# Interface changes in a nanobody designed against inositol-1-monophosphatase

Target, inositol-1-monophosphatase from Alphaproteobacteria: MLDVLTPLAHEAGDLALSHFRNLGRDAVAEKGPLDLVTIADREVEALVTKRLRQAFPEDGVLGEEGGHTRGTSGRVWIIDPIDGTFNFVRGLDDWAVSIGLMQDGRPVAGIVHAPAMGVTLSGGVDAAPLLNGRPLPPLTGFSRDRALVGVGLGQSVPAPERIEMLRVLMQDLGIVFRHCNATTISLIELATGEVDGHVGYGESAWDVMGAWPVLTALGAVSTVDWARTPLDAKLRFVIGKPELVEACRSLGREAWLSPAAP

Starting nanobody (numbered sequentially along the chain): QVQLVESGGGMVQPGGSLRLSCAASGFTFSDYGMSWVRRAPGKGPEWVSYISKNGGLKIYADSVKGRFTISRDNAKNTLYLQMNSLKPEDTALYYCAREDLDDAEFYDYWGQGTQVTVSS

Folding the sequences together gives this model.
């Protein structure tokens, strides 16, 4: 599984990185940065999809750009060709290729490759969690007074609701947050223990699936029940150390109760 | 001018082996992923195997897994296909194909092909 997935993610990452580095060289080009990232997204997704269909012809594929192709095997590959496109367009390194596998409604394997940062996170139910090929230890303990959480502030969520989430974090819970504009990068930070969890408002399955099975193998828990969650849903969730997730359950009063909401 | 020249085809009995070669010229071979594609009599093209530009990713069609091995030598600008345990169903014209850097769904250059015939 990962012996195909790892070189594939690097092939995809090399393509994305080539586009990323050409943004500066094409300052006099006829295309703007948003047009160039759209081209990069489509090309990377097409590459990954082609390789997955060649390697696993009976598996389904779900991509951000290309929609859902059903397979016959009960396996679905979930792709975000470039997560953190705003960072990408701005020339910031915090973006990644994300490839996850669900089997029979359960996350089982994934990889997140951030080529500009030189970071690759991989693992799953049958593969040890690795960062750049080196084993990761299980997530360590939690201290409430030093807690740090990543946040996802998706534009699909109305601004008052995003503000209310931050108000509850800061005022009611007293938990410090970090926002890097790339959910995959925030989830890498959780895998390394740099943050204690991630609170996401408006992410899709493809933003999280590359990291998700790796994080659960490290001992993370979450508020998402994938068996009951449509793959095209916008998520409102927390994933992280068990104590963090418990502390954050109040954030998702109505939002946690409706993970499949529009 | 891009050229891809296949060789190593021939007639073999079922269970036999052949090694195909594809000599590449007119481009930087190590910048491109490469595929083998075959066309059996009366059929359309069938993808056989892929190898990435650095050889790190190798993928095979289900019909050839465990029997065929793709490889490349970037110093010699040559692509290879080792075909073992050949079956009559492997009879086809075999092409070396270069993958398009800008559109992974297309091959932008093809060789002329080398014939493989498996019969008793």
């Amino acid at each position: 599984m990962l012996d195909v997935l790892t070189p594939l993610a690097h092939e995809a990452g090399d393509l994305a990185l080539s586009h990323f580095r050409n943004l500066g060289r094409d300052a006099v080009a006829e295309k703007g940065p948003l047009d160039l990232v759209t081209i990069a997204d489509r090309e990377v997704e097409a590459l990954v999809t082609k390789r997955l269909r060649q390697a696993f012809p009976e598996d389904g594929v779900l991509g951000e750009e290309g929609g859902h192709t059903r397979g016959t095997s009960g396996r679905v590959w979930i792709i975000d060709p470039i997560d953190g496109t705003f960072n990408f367009v701005r020339g910031l390194d915090d973006w990644a290729v994300s490839i996850g596998l669900m089997q029979d409604g359960r996350p089982v394997a994934g990889i997140v490759h951030a080529p500009a940062m030189g970071v690759t996170l991989s693992g799953g139910v049958d593969a040890a969690p690795l960062l750049n090929g080196r084993p990761l230890p299980p997530l360590t303990g939690f201290s409430r007074d030093r807690a740090l959480v990543g946040v996802g502030l998706g534009q699909s969520v109305p601004a008052p609701e995003r503000i209310e989430m931050l108000r509850v974090l800061m005022q009611d819970l007293g938990i410090v947050f970090r926002h890097c504009n790339a959910t995959t990068i925030s989830l890498i930070e959780l895998a390394t223990g740099e943050v204690d969890g991630h609170v996401g408002y408006g992410e899709s399955a493809w933003d999280v699936m590359g990291a998700w099975p790796v994080l659960t193998a490290l001992g993370a828990v979450s508020t998402v029940d994938w068996a009951r969650t449509p793959l095209d849903a916008k998520l409102r969730f927390v994933i992280g150390k068990p104590e963090l997730v418990e502390a954050c359950r109040s954030l998702g009063r109505e939002a946690w109760l409706s993970p499949a909401a529009p | 001018q891009v050229q891809l020249v296949e060789s190593g085809g021939g007639m073999v009995q079922p269970g036999g082996s052949l090694r195909l070669s594809c000599a590449a010229s007119g481009f930087t071979f190590s910048d491109y992923g490469m595929s083998w594609v075959r066309r059996a009599p009366g059929k359309g093209p069938e993808w056989v195997s892929y190898i990435s530009k650095n050889g790190g990713l190798k993928i095979y069609a289900d019909s050839v897994k465990g029997r065929f091995t793709i490889s490349r030598d970037n110093a010699k600008n040559t692509l290879y296909l080792q075909m073992n345990s050949l079956k009559p169903e492997d009879t086809a014209l075999y092409y070396c194909a270069r993958e398009d850097l800008d559109d992974a769904e297309f091959y932008d250059y093809w060789g002329q092909g080398t014939q493989v015939t498996v019969s008793s």

All structures and outcomes below are computed predictions, untested by experiment.

## Edges of the CDR2 and CDR3 contacts

Round 1 made the binder change Asp102→Thr, and predicted binding stayed about the same. In CDR3, Asp102 had placed a negative charge near the target's Glu43, whereas neutral threonine only grazed that residue. Removing the like-charge pairing brought no evident benefit, and the starting design remained the incumbent.

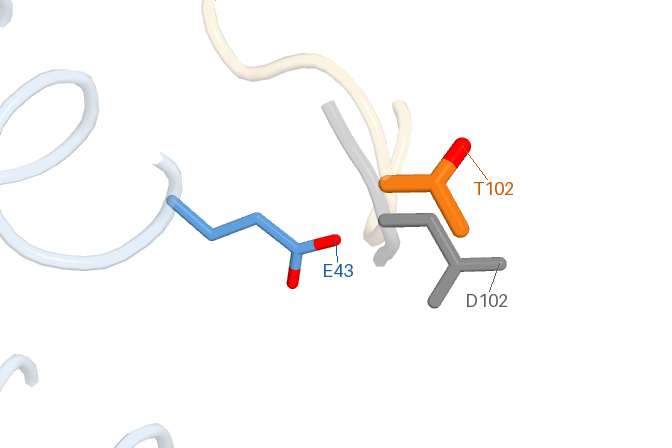
Asp102→Thr beside target Glu43, with the old side chain in gray, the new one in orange and the target residue in blue. The close-ups each come from a single predicted structure, whose polar contacts are dashed; the text goes by what most predictions agree on, which may be fewer bonds.

In the Ser52→Thr variant of round 2, the modelled interaction with the target was greatly weakened. Ser52 in CDR2 had made only marginal contact with target Glu11, and the variant could not be placed reliably on the target. So slight a contact did not explain so large a loss. Serine was retained.

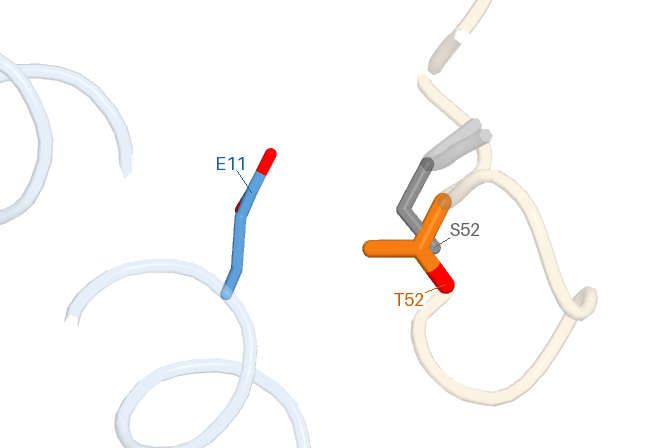
Ser52→Thr beside target Glu11.

The Gly56→Ala variant of round 3 was predicted to be a stronger binder than the incumbent, and replaced it. This CDR2 position only brushed target Pro7 both before and after, so the contacts did not account for the gain. Alanine restricts the backbone more than glycine and may have steadied the loop.

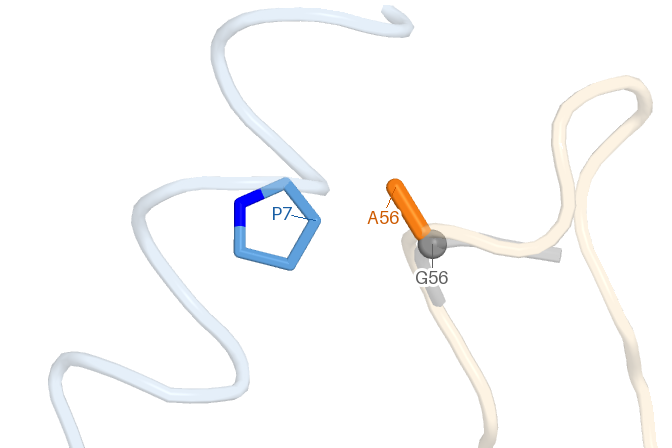
Gly56→Ala beside target Pro7.

## Polar contacts around target Lys50 and Arg51

With Tyr50→Asn/Asp102→Ser/Tyr107→Trp in round 4, predicted binding fell sharply. The binder's Tyr50, in CDR2, had hydrogen-bonded to and rested against target Glu11 and Arg51. In CDR3, Asp102 had lain near target Glu43, and Tyr107 had skimmed target Lys50 and Gln54. No dependable complex emerged, and the changes were dropped. Asparagine may have lacked the reach and packing surface of tyrosine, but its effect was not isolated.

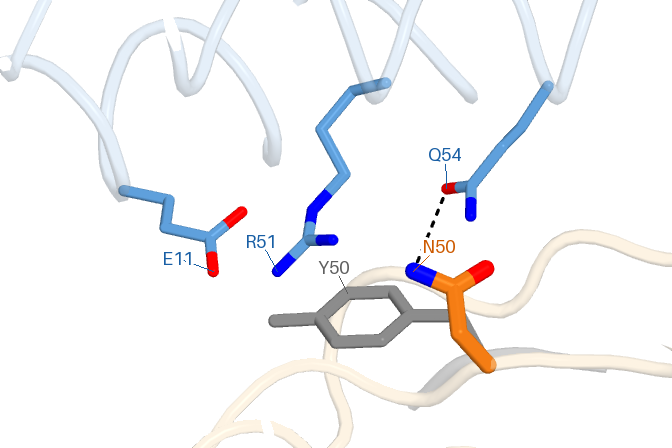
Tyr50→Asn with target Glu11, Arg51 and Gln54.

In round 5, the Ala56→Ile/Glu99→Tyr/Tyr107→Glu variant had a much weaker computed interaction and was discarded. Glu99 in CDR3 had formed salt bridges with target Lys50 and Arg51, while the other two positions had made only glancing contacts. The variant's placement was uncertain. Losing the carboxylate that paired with both basic residues was a plausible cause, although the accompanying changes could also have contributed.

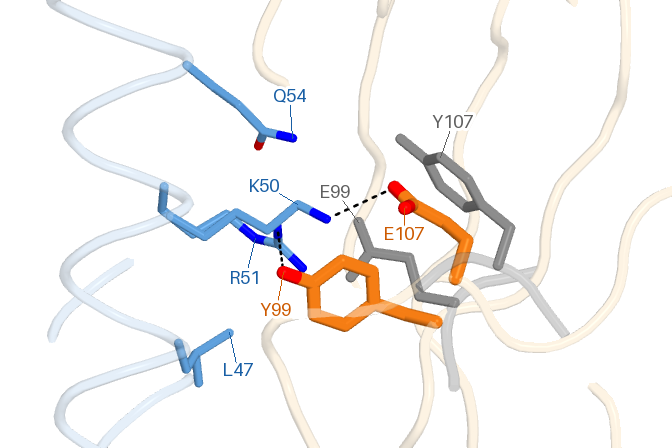
Glu99→Tyr/Tyr107→Glu with target Leu47, Lys50, Arg51 and Gln54.

## Packing along the target helix from Ala46 to Ala55

The Leu101→Lys/Asp102→Thr/Ala104→Val variant of round 6 was predicted to bind more strongly than the incumbent, and all three CDR3 changes were carried forward. Ala104 had rested on target Leu47 and made a backbone hydrogen bond to target Lys50. Valine kept both contacts and extended its packing to target Ala46 and Lys50. Binder position 101 had no persistent contact before or after, and Thr102, which had made little difference alone, again grazed target Glu43. Broader nonpolar packing by valine was therefore a reasonable explanation, though no variant tested it separately.

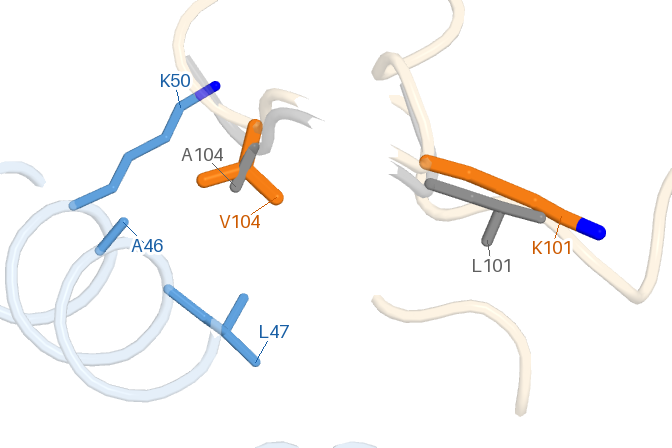
Leu101→Lys/Ala104→Val with target Ala46, Leu47 and Lys50.

Round 7 introduced Ile59→Tyr/Val104→Trp, and predicted binding dropped steeply. Ile59 in CDR2 had lain against target Arg51, Gln54 and Ala55, further along the helix touched by the binder's Val104. With large aromatic rings at both positions, no reliable binding arrangement was found, and the incumbent stood. Either ring may have been too bulky for a site previously filled by a compact aliphatic group.

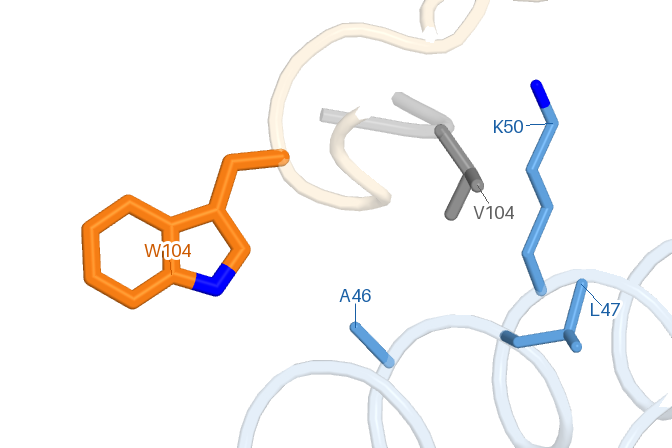
Val104→Trp overlaid on the incumbent's pose, with target Ala46, Leu47 and Lys50.

In the Ile59→Ser variant of round 8, the modelled interaction was severely weakened. This change alone left the complex poorly defined, so isoleucine was kept. Small, polar serine probably could not replace its packing against target Ala55 and the aliphatic portions of target Arg51 and Gln54. Even charged and polar side chains offer methylene groups on which a hydrophobic partner can rest.

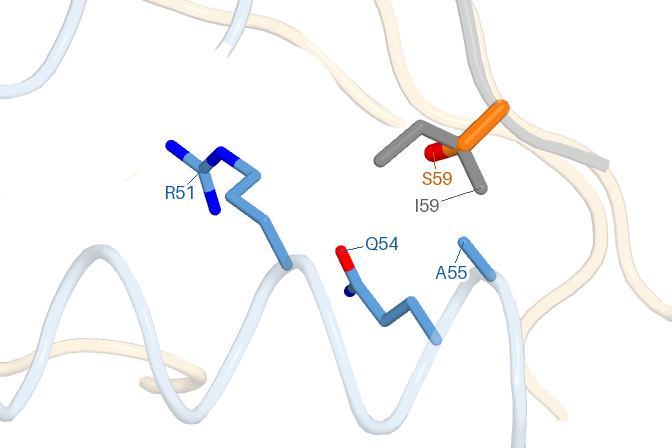
Ile59→Ser overlaid on the incumbent's pose, with target Arg51, Gln54 and Ala55.

## The charged cluster around binder Glu99

The Glu99→Tyr/Val104→Ile variant of round 9 was predicted to be a far weaker binder than the incumbent and was set aside. In the incumbent, Glu99 bridged target Lys50 and Arg51, despite also lying near the like-charged target Glu11. The variant had no well-defined position on the target. Tyrosine cannot form those salt bridges, although isoleucine's extra carbon might also have disturbed packing against target Ala46, Leu47 and Lys50.

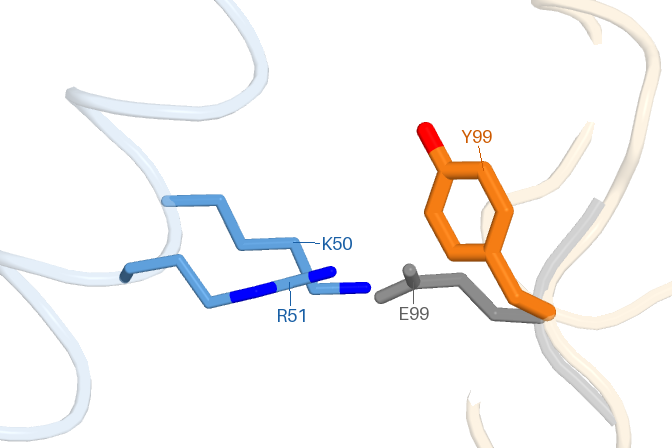
Glu99→Tyr overlaid on the incumbent's pose, with target Lys50 and Arg51.

With Ala56→Gly/Ile59→Arg/Glu99→Trp in round 10, expected binding went down markedly, and the incumbent was kept. These changes reversed the alanine gain near target Pro7, put a positive charge where isoleucine had met target Arg51, and removed the acidic partner of target Lys50 and Arg51. Each could have been harmful, and the uncertain complex did not distinguish among them.

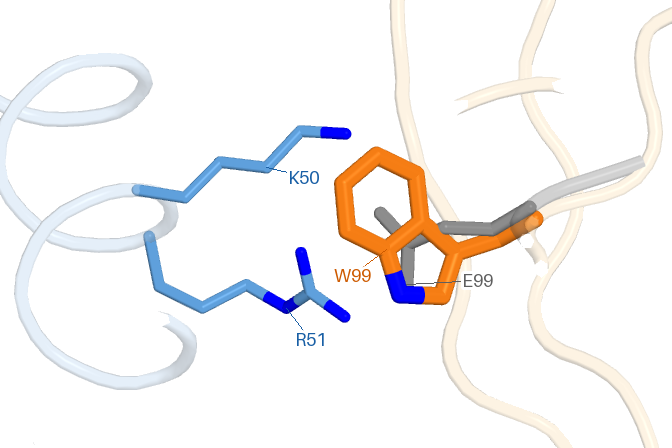
Glu99→Trp overlaid on the incumbent's pose, with target Lys50 and Arg51.

In the Tyr50→Phe/Glu99→Arg variant of round 11, the computed interaction was greatly weakened. Phenylalanine kept the ring of binder Tyr50 but lacked the hydroxyl for hydrogen bonding to target Glu11 and Arg51. Arginine reversed the charge facing target Lys50 and Arg51, presumably turning attraction into repulsion. No trustworthy complex was obtained, the two effects could not be separated, and neither change was adopted.

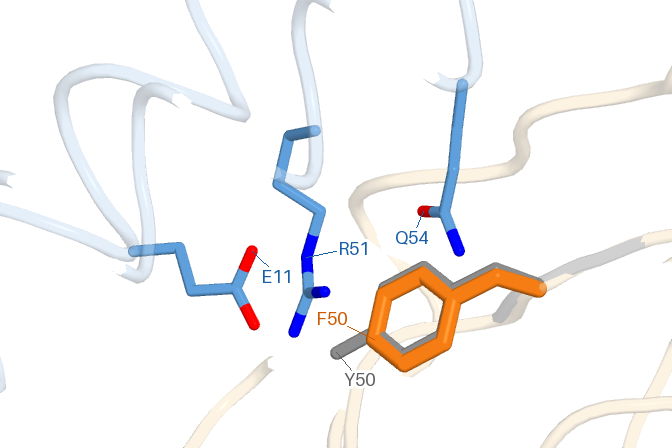
Tyr50→Phe overlaid on the incumbent's pose, with target Glu11, Arg51 and Gln54.

## Loop positions in and around the contact surface

The Lys53→Ser/Phe106→Lys variant of round 12 was predicted to be a stronger binder and became the incumbent. Neither position 53 in CDR2 nor position 106 in CDR3 touched the target consistently, before or after, so direct contacts did not explain the improvement. An indirect effect on loop conformation or charge distribution was possible.

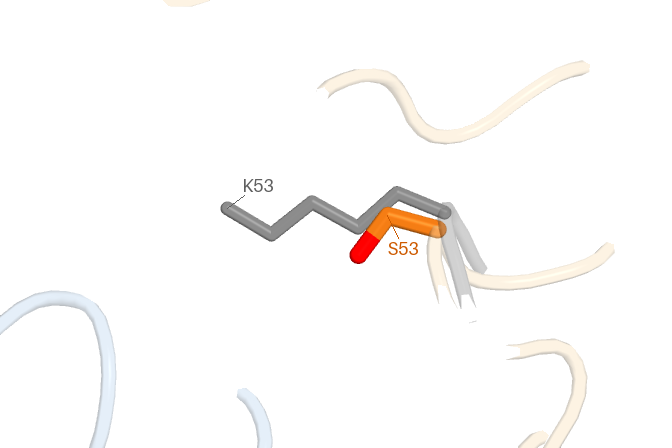
Lys53→Ser, with no target residue near enough to be drawn.

Round 13 tested Ser52→Lys/Val104→Leu, and predicted binding fell far below that of the incumbent, which was retained. Binder Ser52 had lightly touched target Glu11, and binder Val104 had fitted against target Ala46, Leu47 and Lys50. Although lysine could in principle pair with the glutamate, the variant found no reliable placement. Together with round 2, this suggested little room at position 52, but leucine's longer, differently branched side chain may also have fitted poorly.

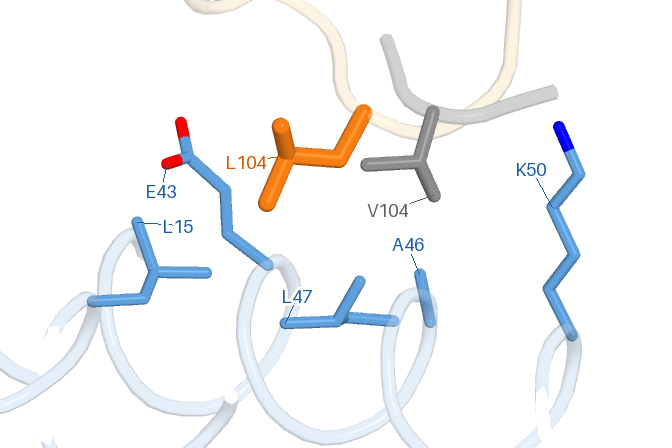
Val104→Leu overlaid on the incumbent's pose, with target residues including Ala46, Leu47 and Lys50.

## The target's N-terminal helix and the adjoining basic patch

In the Leu57→Arg variant of round 14, the modelled interaction was much weaker. Leu57 in CDR2 had nestled against target Val4, Pro7, Leu8 and Arg51, whereas the arginine variant gave no convincing complex. A positive charge was probably ill suited to a largely hydrophobic patch bordered by another arginine. Leucine stayed.

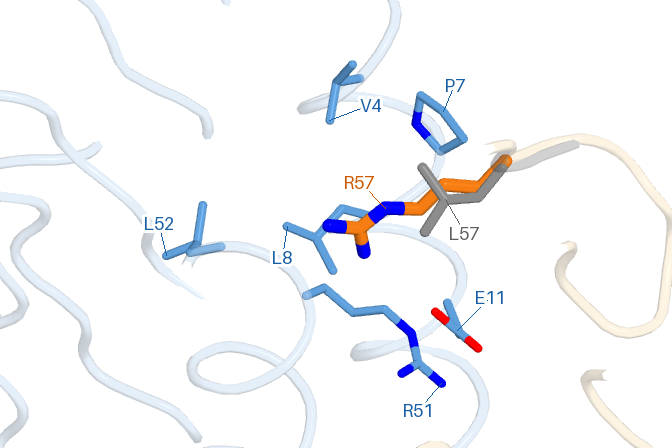
Leu57→Arg overlaid on the incumbent's pose, with target residues including Val4, Pro7, Leu8 and Arg51.

The Ala56→Val/Leu57→Ser/Glu99→Gln variant of round 15 was predicted to bind far more weakly than the incumbent and was rejected. Valine added bulk near target Pro7, serine removed most of the side chain covering the hydrophobic patch, and glutamine kept the shape of glutamate without its charge. The binding geometry was unresolved. Lost packing and lost salt bridges to target Lys50 and Arg51 were both plausible causes.

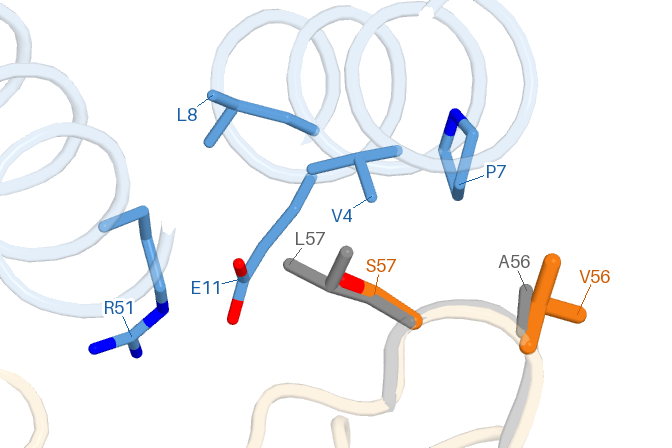
Ala56→Val/Leu57→Ser overlaid on the incumbent's pose, with target residues including Val4, Pro7 and Leu8.

With Glu99→Tyr/Val104→Asp in round 16, predicted binding declined sharply, and the incumbent was unchanged. Binder Glu99 had paired with target Lys50 and Arg51, and binder Val104 had covered target Ala46, Leu47 and Lys50. The variant could not be positioned with confidence. A carboxylate at position 104 apparently did not make up for the one lost at 99, and may itself have been unfavorable against nonpolar residues.

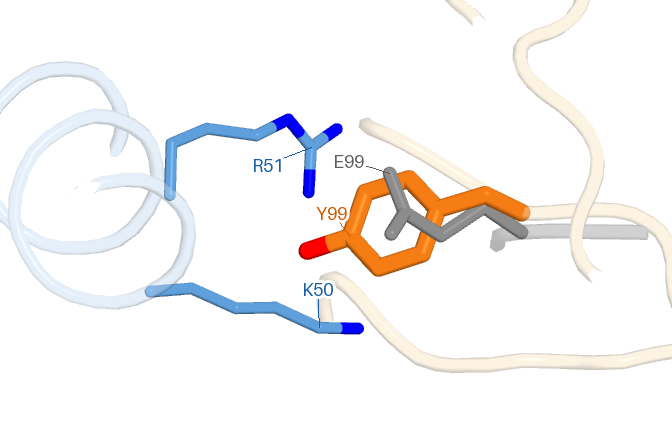
Glu99→Tyr overlaid on the incumbent's pose, with target Lys50 and Arg51.

## The whole interface

The best design was the incumbent from round 12, which carried Lys53→Ser/Gly56→Ala/Leu101→Lys/Asp102→Thr/Ala104→Val/Phe106→Lys. It was predicted to bind far better than the starting nanobody, and its interface was modelled with confidence.

Final sequence: QVQLVESGGGMVQPGGSLRLSCAASGFTFSDYGMSWVRRAPGKGPEWVSYISSNGALKIYADSVKGRFTISRDNAKNTLYLQMNSLKPEDTALYYCAREDKTDVEKYDYWGQGTQVTVSS

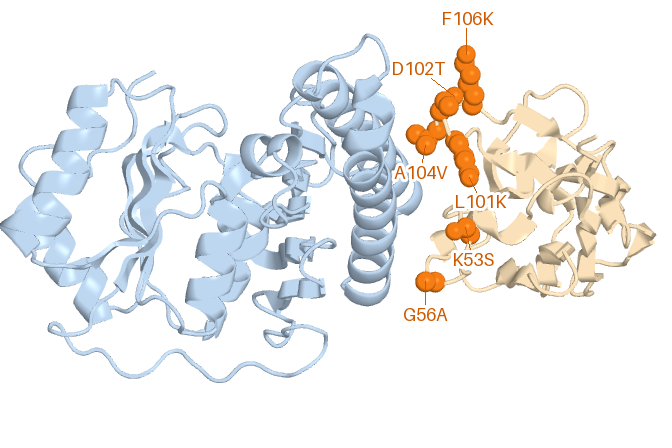
The final complex, with the target in pale blue, the binder in pale orange and side chains that differ from the start as orange spheres.

The predictions favored a binder that met the target's charged residues with complementary groups and flanked them with aliphatic packing. At the center, binder Glu99 formed salt bridges with target Lys50 and Arg51, and binder Tyr50 offered a ring and hydrogen bonds to target Glu11 and Arg51. Every replacement of either fared poorly, though always alongside other changes. Around them, the favored binder residues were Leu57 against target Val4, Pro7, Leu8 and Arg51; Ile59 against target Arg51, Gln54 and Ala55; and the compact Val104 against target Ala46, Leu47 and Lys50. Framework Trp47 rested on target Gln54 and was never varied.

The predictions disfavored arginine at binder position 57, serine at 59 and even threonine at 52. Evidence from combined changes also argued against losing the negative charge at 99 and against side chains larger than valine, or acidic ones, at 104. They favored preserving the central contacts while adjusting the surrounding loops, including alanine in place of glycine at position 56.